The target here is a DUF4404 family protein from a Bacteroidota bacterium, possibly one domain of it, and the binder is a nanobody. Every structure and every binding effect described below is a computer prediction; nothing has been measured.

Target sequence: MLDKLTQLEDEVRSCNLPEFQKQELMIHIDNLRTELISSEEHSNPVKNAFNKLRLAVLEFEKDHPTLTKNVNEISTMLSNMGI
Starting binder sequence: QVQLQESGGGLVQAGGSLRLSCAASGSILSDDIAGWYRQAPGKEREFVAGITDDGGAKYADSVKGRFTISRDNAKNTVYLQMNSLKPEDTAVYYCAVPIRRRGRLYSVSDDENNYWGQGTQVTVSS

The predicted pose of the binder on its target:
Amino acid sequence: MLDKLTQLEDEVRSCNLPEFQKQELMIHIDNLRTELISSEEHSNPVKNAFNKLRLAVLEFEKDHPTLTKNVNEISTMLSNMGI
Amino acid sequence: QVQLQESGGGLVQAGGSLRLSCAASGSILSDDIAGWYRQAPGKEREFVAGITDDGGAKYADSVKGRFTISRDNAKNTVYLQMNSLKPEDTAVYYCAVPIRRRGRLYSVSDDENNYWGQGTQVTVSS
Repeated sequence: MLDKLTQLEDEVRSCNLPEFQKQELMIHIDNLRTELISSEEHSNPVKNAFNKLRLAVLEFEKDHPTLTKNVNEISTMLSNMGI
Repeated sequence: QVQLQESGGGLVQAGGSLRLSCAASGSILSDDIAGWYRQAPGKEREFVAGITDDGGAKYADSVKGRFTISRDNAKNTVYLQMNSLKPEDTAVYYCAVPIRRRGRLYSVSDDENNYWGQGTQVTVSS
């Protein structure tokens, strides 16, 4: 899971997005990482953090479909963890 | 529509501090980043700091550890506390909030993807 978040973070840094939108995505990735590390028994904070990331990525779905693909993979991994 | 008004700029000596404020009219959406860009003479406008509604923050490398962004949602206001100011921080500082477009960007330009304030001048003398 954490390796996949780093992969998504690297893709966001390299993709052609306006800077403010890149920084917003980075904040959401950081928040999700923090909840995953700190919250083994608390699925709702992880779900909330992931949902913010997912919604932000949807703004760029047509221009950056690999961001959506990576977010969908994270969704599957969270589902496999019972989240 | 979002309207943004900056205040708190001025002249300060190197090593000094200033606190910028950005008052927003209209609604700041949940999960919206808001923040600050700056533009020095002869340079392009650059990102300085951004904060989301839940308080997550990011900073340009050049200001990390010296600047702190915060927001007061009840007052619909975003702040930038600037400490240990350097002459290189001299610029017009602009408050910004993204224009939201579902599924599609029309441009990768920062200028075309944000609502902007009119700016406040910060001048740091040596």

Residues are numbered sequentially along each chain. In the modelled complex, all three CDR loops of the starting design meet a mostly helical face of the target. In CDR1, the binder's I33 rests against the target's F20, Q23 and E24, while D31 forms a salt bridge with K52. In CDR2, the binder's K58 pairs with the target's D30, and D54 with K52. CDR3 reaches furthest: R100 pairs with the target's E24 and E59, R104 with D63, and D110 hydrogen-bonds to the backbone of E19. The framework residues Y37 and F47 also lean on F20. This design is the first current lead, and each trial below alters whichever design is the current lead at that point.

Q: The first trial makes three swaps: I51A and K58R in CDR2, and L105T in CDR3. The binder's I51 has no steady target contact. K58 lies against the target's Q23, M26 and I27 and pairs with D30, while L105 covers P18 and F60 and its backbone hydrogen-bonds to D63. What happens to predicted affinity?

A: It rises, and all three swaps are carried forward. R58 keeps the salt bridge with the target's D30 and adds a hydrogen bond to Q23, despite sitting near the like-charged R13. A51 and T105 make only slight contact. The gain may come from arginine's extra hydrogen bonding, but the three swaps are not separated.

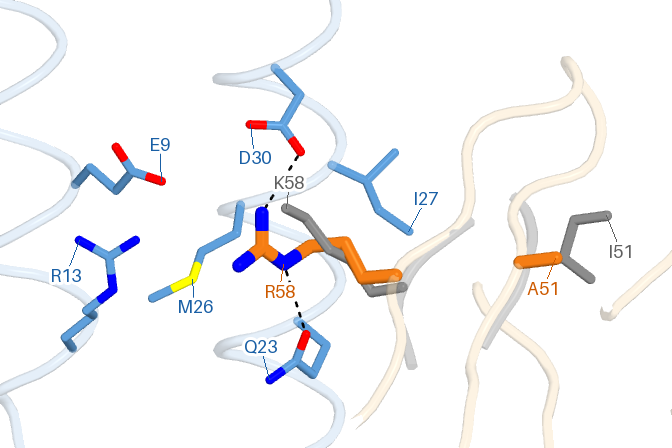
Close-up of K58R and I51A, with old side chains gray, new ones orange and the target's E9, R13, Q23, M26, I27 and D30 blue. In every panel, a dashed line is a polar contact in that particular model; the description keeps to bonds found in a majority of the models.

Q: Next comes A96I alone, in CDR3. The binder's A96 is a small side chain resting on the target's F20. Does a larger one matter?

A: The swap is predicted to be neutral, so the current lead stays. I96 still rests on F20. Elsewhere, N114 gains a hydrogen bond to the target's Q21, but D54 loses its salt bridge with K52. That exchange may explain the lack of net change.

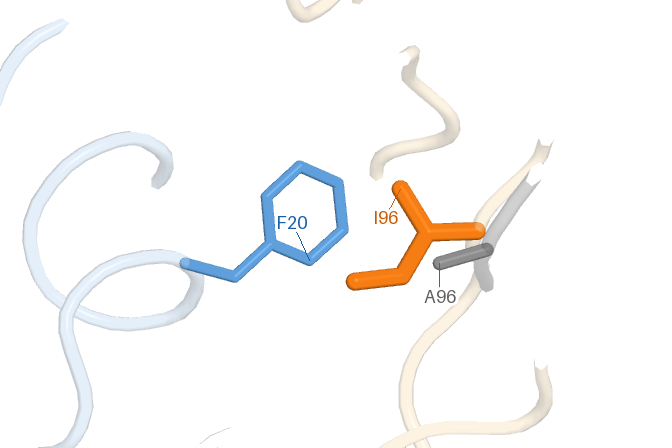
Close-up of A96I beside the target's F20.

Q: D110I is tried alone, also in CDR3. The binder's D110 packs against the target's E19 and hydrogen-bonds to its backbone. Can isoleucine stand in?

A: The predicted effect is strongly negative, and the model no longer places the binder reliably. The swap is dropped. A likely reason is that isoleucine's nonpolar side chain cannot replace the hydrogen bond to E19.

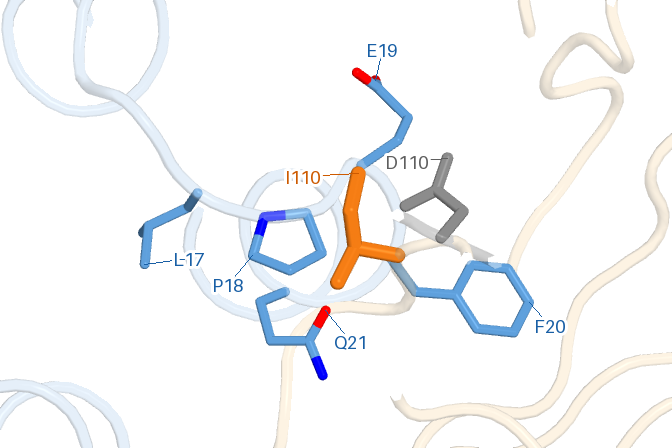
Close-up of D110I, the variant laid onto the earlier design's pose, with the target's L17, P18, E19, F20 and Q21.

Q: This trial combines G56L and R58A in CDR2 with N113D in CDR3. The binder's G56 only grazes the target's I27 and N31. R58 pairs with D30 and hydrogen-bonds to Q23, and N113 rests on P18. How does the trio fare?

A: It is computed to be highly unfavorable, with no dependable placement, and the current lead is unchanged. Alanine cannot form the salt bridge that R58 makes with the target's D30, which probably contributes, though the other two swaps may share the blame.

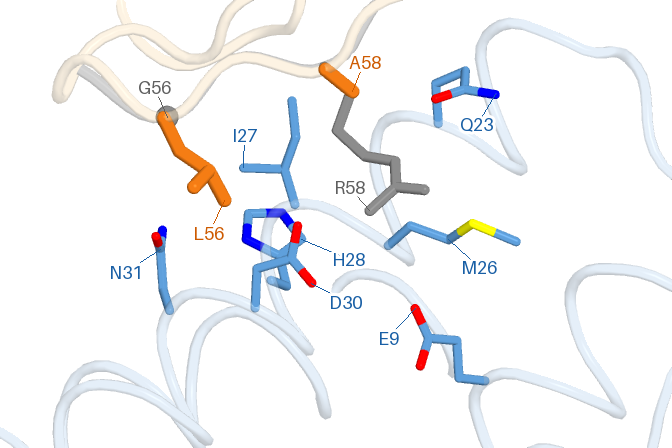
Close-up of R58A and G56L, the variant laid onto the earlier design's pose, with the target's E9, Q23, M26, I27, H28, D30 and N31.

Q: Position 110 returns, now with D110N alone. As before, the binder's D110 packs against the target's E19 and hydrogen-bonds to its backbone. What does removing the charge do?

A: Predicted affinity barely moves, so the swap is not kept. N110 still hydrogen-bonds to the backbone of the target's E19, and the backbone of the binder's R102 gains a hydrogen bond to E59. Asparagine is polar like aspartate, which may be why it is tolerated.

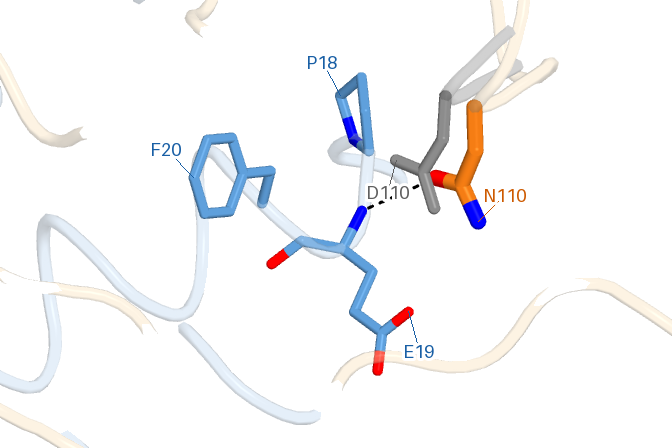
Close-up of D110N with the target's P18, E19 and F20.

Q: Here A51I in CDR2 joins T105G and N113D in CDR3. The binder's A51 lightly touches the target's I27, T105 lightly touches D63, and N113 rests on P18. Is the set helpful?

A: No: it is predicted to be strongly deleterious, and the current lead stands. The binder settles in a different pose, where I51 and G105 only brush the target's L55 and N72, and D113 has no lasting contact. Since the whole pose changes, the contacts cannot show which swap is responsible.

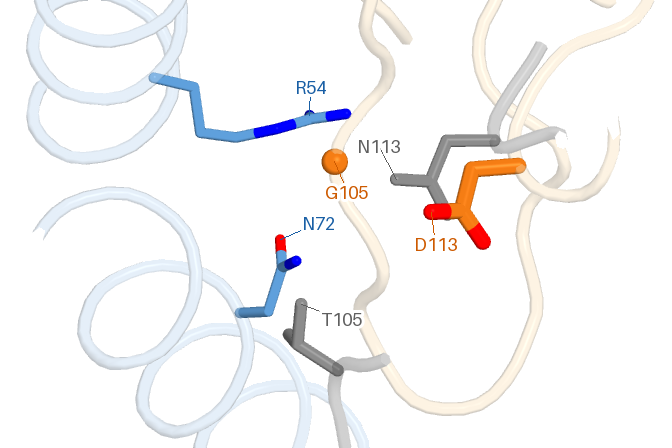
Close-up of T105G and N113D, the old binder laid onto the new pose, with the target's R54 and N72.

Q: The next trial pairs G56L in CDR2 with Y106R and D110N in CDR3. The binder's G56 grazes the target's I27 and N31, Y106 grazes P18 and D63, and D110 holds the backbone of E19. Where does predicted affinity go?

A: Upward, and all three swaps join the current lead. L56 now packs on the target's I27 and N31, and N110 hydrogen-bonds to the backbones of E19 and F20, while R106 finds no steady partner. Leucine's added nonpolar surface against I27 may help. D110N alone was neutral on the earlier lead, but the trial does not isolate any one contribution.

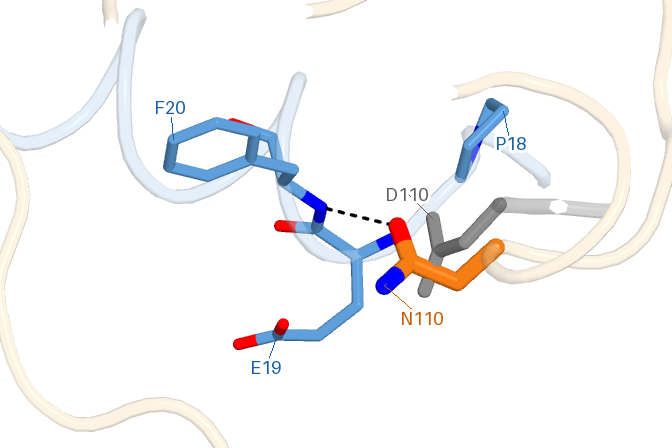
Close-up of D110N with the target's P18, E19 and F20.

Q: I33H in CDR1 is now tried with R104K and N114D in CDR3. The binder's I33 packs on the target's F20, E24 and I27, R104 pairs with D63, and N114 rests on F20. Does the combination hold?

A: The predicted effect is strongly negative; no trustworthy pose emerges, and nothing is carried forward. Histidine is more polar than isoleucine and may suit the contacts with F20 and I27 less well, but the other swaps could be equally responsible.

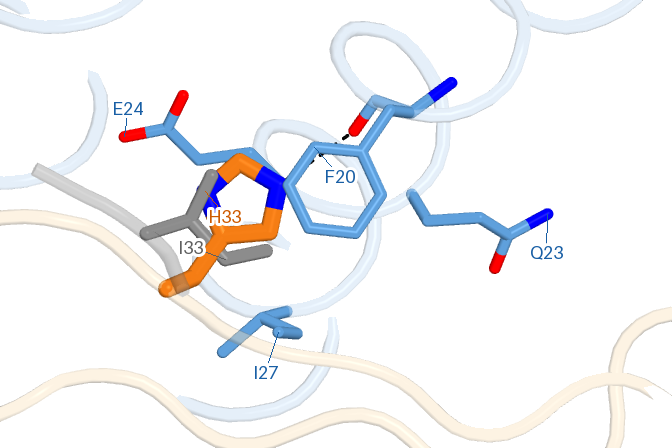
Close-up of I33H with the target's F20, Q23, E24 and I27.

Q: What about I33L and A34N in CDR1 together with L56M in CDR2? The binder's I33 packs on the target's F20, E24 and I27, A34 lightly meets F20, and L56 covers I27 and N31.

A: Predicted affinity falls sharply, the placement becomes unreliable, and the current lead remains. Leucine and methionine are both nonpolar, so the loss of a greasy side chain does not explain this. Polar, larger N34 is one suspect, but the trial cannot single it out.

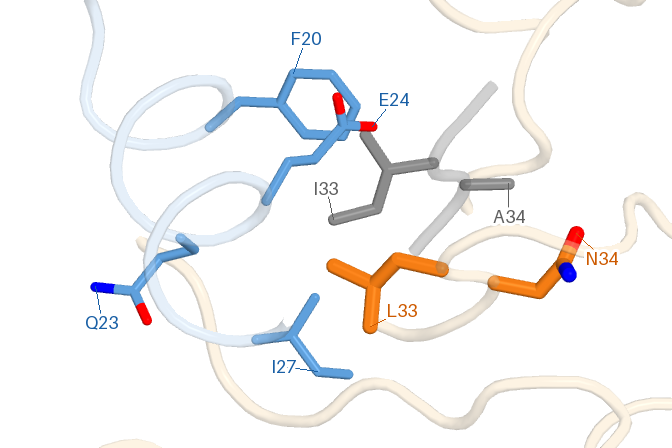
Close-up of I33L and A34N with the target's F20, Q23, E24 and I27.

Q: A34L tests that CDR1 position alone. The binder's A34 makes only a light contact with the target's F20. Is there room for leucine?

A: The swap is computed to be highly unfavorable and is discarded. L34 still touches F20 only lightly, so the target contacts do not account for the size of the drop. Leucine's bulk may crowd its surroundings.

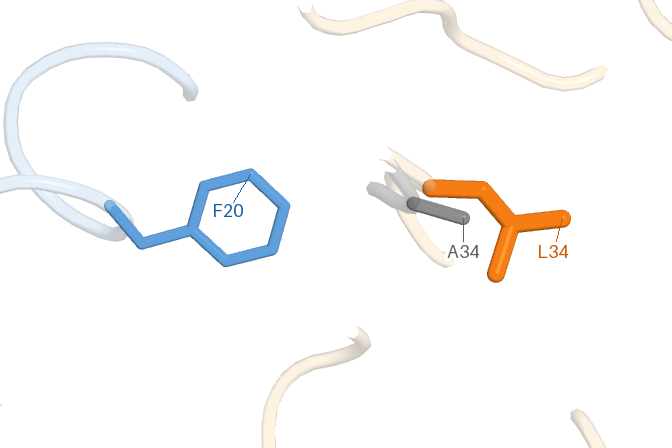
Close-up of A34L beside the target's F20.

Q: N110R is tried alone in CDR3. The binder's N110 packs on the target's E19 and hydrogen-bonds to the backbones of E19 and F20. Would a long, positive side chain serve?

A: It is predicted to be strongly deleterious, so N110 stays. The pose shifts, R110 ends up near the target's like-charged K22, and the binder's Y37 and F47 lose packing on E19 and F20 respectively. Charge repulsion and the lost asparagine contacts plausibly both matter.

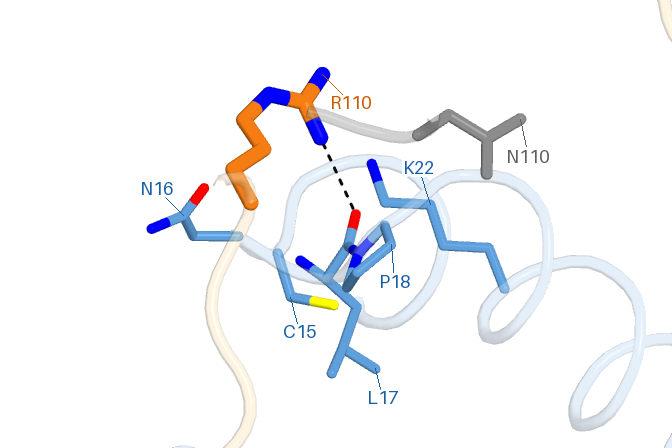
Close-up of N110R, the old binder laid onto the new pose, with the target's C15, N16, L17, P18 and K22.

Q: A96I comes back, alone, on the newer lead. The binder's A96 again rests on the target's F20 from CDR3. Is the answer the same as before?

A: This time the predicted effect is positive, and I96 is carried forward. It still packs on F20, while backbone hydrogen bonds appear from the binder's R102 to the target's E59 and from G103 to K62 and D63. Isoleucine's larger nonpolar surface suits F20, but the benefit seems to depend on the surrounding design.

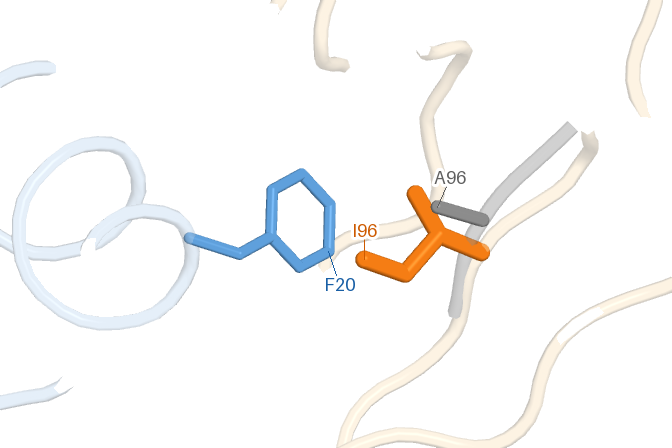
Close-up of A96I beside the target's F20.

Q: G50N and L56D in CDR2 are combined with P98G in CDR3. The binder's G50 skims the target's I27, L56 packs on I27 and N31, and P98 rests on F20. What follows?

A: A large predicted loss follows, without a dependable pose, and the current lead is kept. Placing a charged aspartate where leucine met the nonpolar I27 is a plausible cause, though G50N and P98G remain possible contributors.

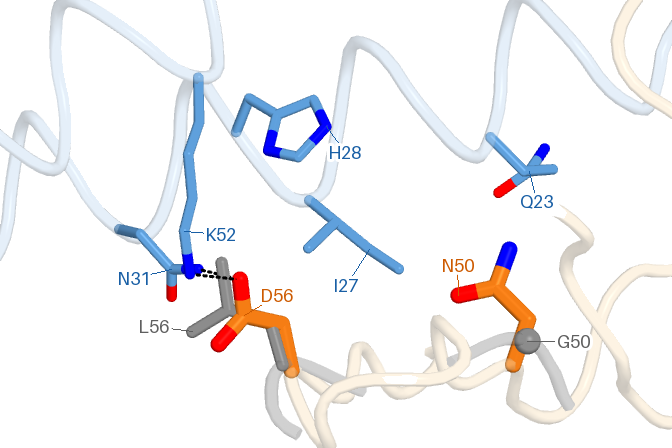
Close-up of L56D and G50N with the target's Q23, I27, H28, N31 and K52.

Q: I33Y in CDR1 is tried with S109N and N110H in CDR3. The binder's I33 packs on the target's F20, E24 and I27, S109 grazes P18, and N110 holds the backbones of E19 and F20. Can the aromatic swaps compensate?

A: The trio is predicted to be deleterious and is set aside. Y33 keeps the old packing and adds hydrogen bonds to the backbones of the target's F20 and E24, but H110 keeps only the one to E19. The binder's Y37 also loses its contacts with E19, and these losses may outweigh the gains.

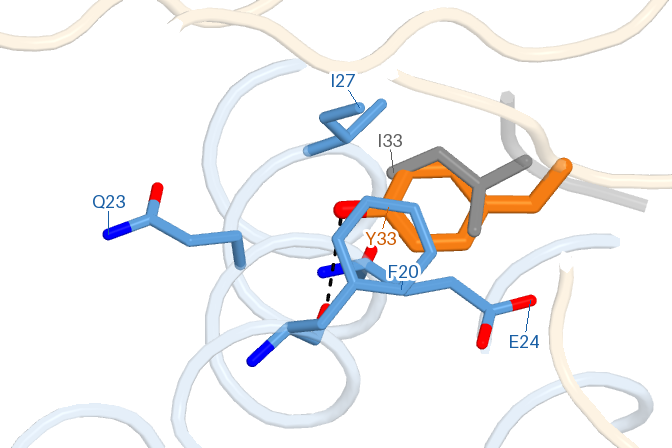
Close-up of I33Y with the target's F20, Q23, E24 and I27.

Q: R58Q now stands alone in CDR2. The binder's R58 pairs with the target's D30, hydrogen-bonds to Q23 and packs on M26 and I27, with R13 nearby. Is the positive charge needed?

A: The model suggests so: predicted affinity drops steeply, no firm pose remains, and R58 is retained. Glutamine is polar but uncharged, so it cannot replace the salt bridge with D30.

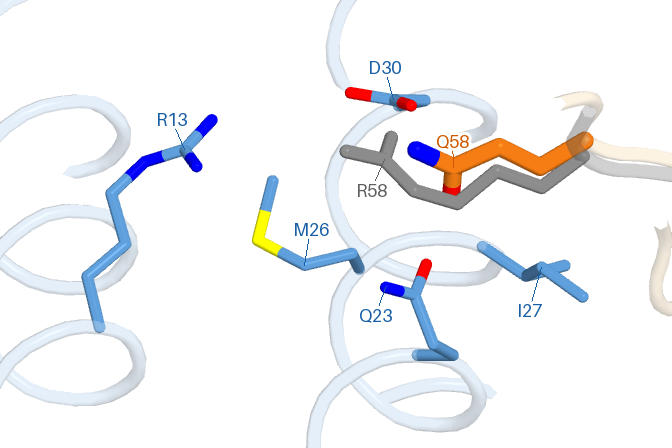
Close-up of R58Q, the variant laid onto the earlier design's pose, with the target's R13, Q23, M26, I27 and D30.

Q: L56G in CDR2 meets V108T and N110D in CDR3. The binder's L56 packs on the target's I27 and N31, V108 on N16, and N110 on E19, with hydrogen bonds to the backbones of E19 and F20. How do they do together?

A: The predicted effect is negative, and the current lead survives. T108 and D110 keep their listed contacts, but G56 merely grazes I27 and N31, and the binder's Y37 loses its contacts with E19. Losing leucine's nonpolar surface is a reasonable partial explanation.

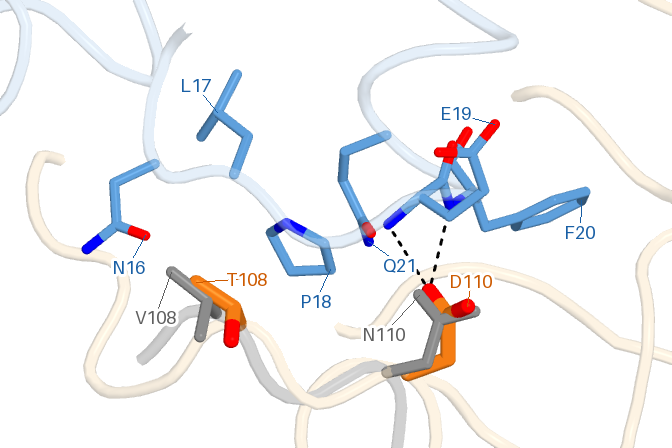
Close-up of N110D and V108T with the target's N16, L17, P18, E19, F20 and Q21.

The best design overall is therefore the lead set by the second A96I trial. It carries I51A, G56L, K58R, A96I, L105T, Y106R and D110N, and its predicted affinity is far above that of the starting design.

Final binder sequence: QVQLQESGGGLVQAGGSLRLSCAASGSILSDDIAGWYRQAPGKEREFVAGATDDGLARYADSVKGRFTISRDNAKNTVYLQMNSLKPEDTAVYYCIVPIRRRGRTRSVSNDENNYWGQGTQVTVSS

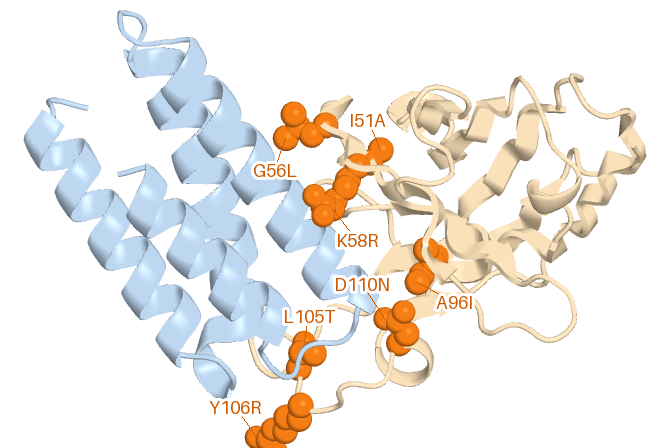
The whole final complex, target pale blue and binder pale orange, with the side chains that differ from the start as orange spheres.

Q: What, then, does this target want from a binder?

A: The predictions favor a positive side chain at binder position 58, facing the target's D30: arginine serves well, and glutamine alone is costly. Position 110 favors a small polar side chain that can reach the backbone of E19. Aspartate and asparagine score alike when compared directly, whereas isoleucine and arginine are each strongly unfavorable. Around the target's F20, position 96 accepts isoleucine, with a benefit that depends on context, and position 34 should stay small, since leucine there is harmful. Leucine at 56 appears to suit I27, and isoleucine at 33 is best left in place, but both lessons rest on combined swaps. N113D appears only in losing combinations, so it is a risk rather than a proven fault. The CDR3 contacts with E59 from R100, R101 and G103 look important in the model, but no trial swaps those residues.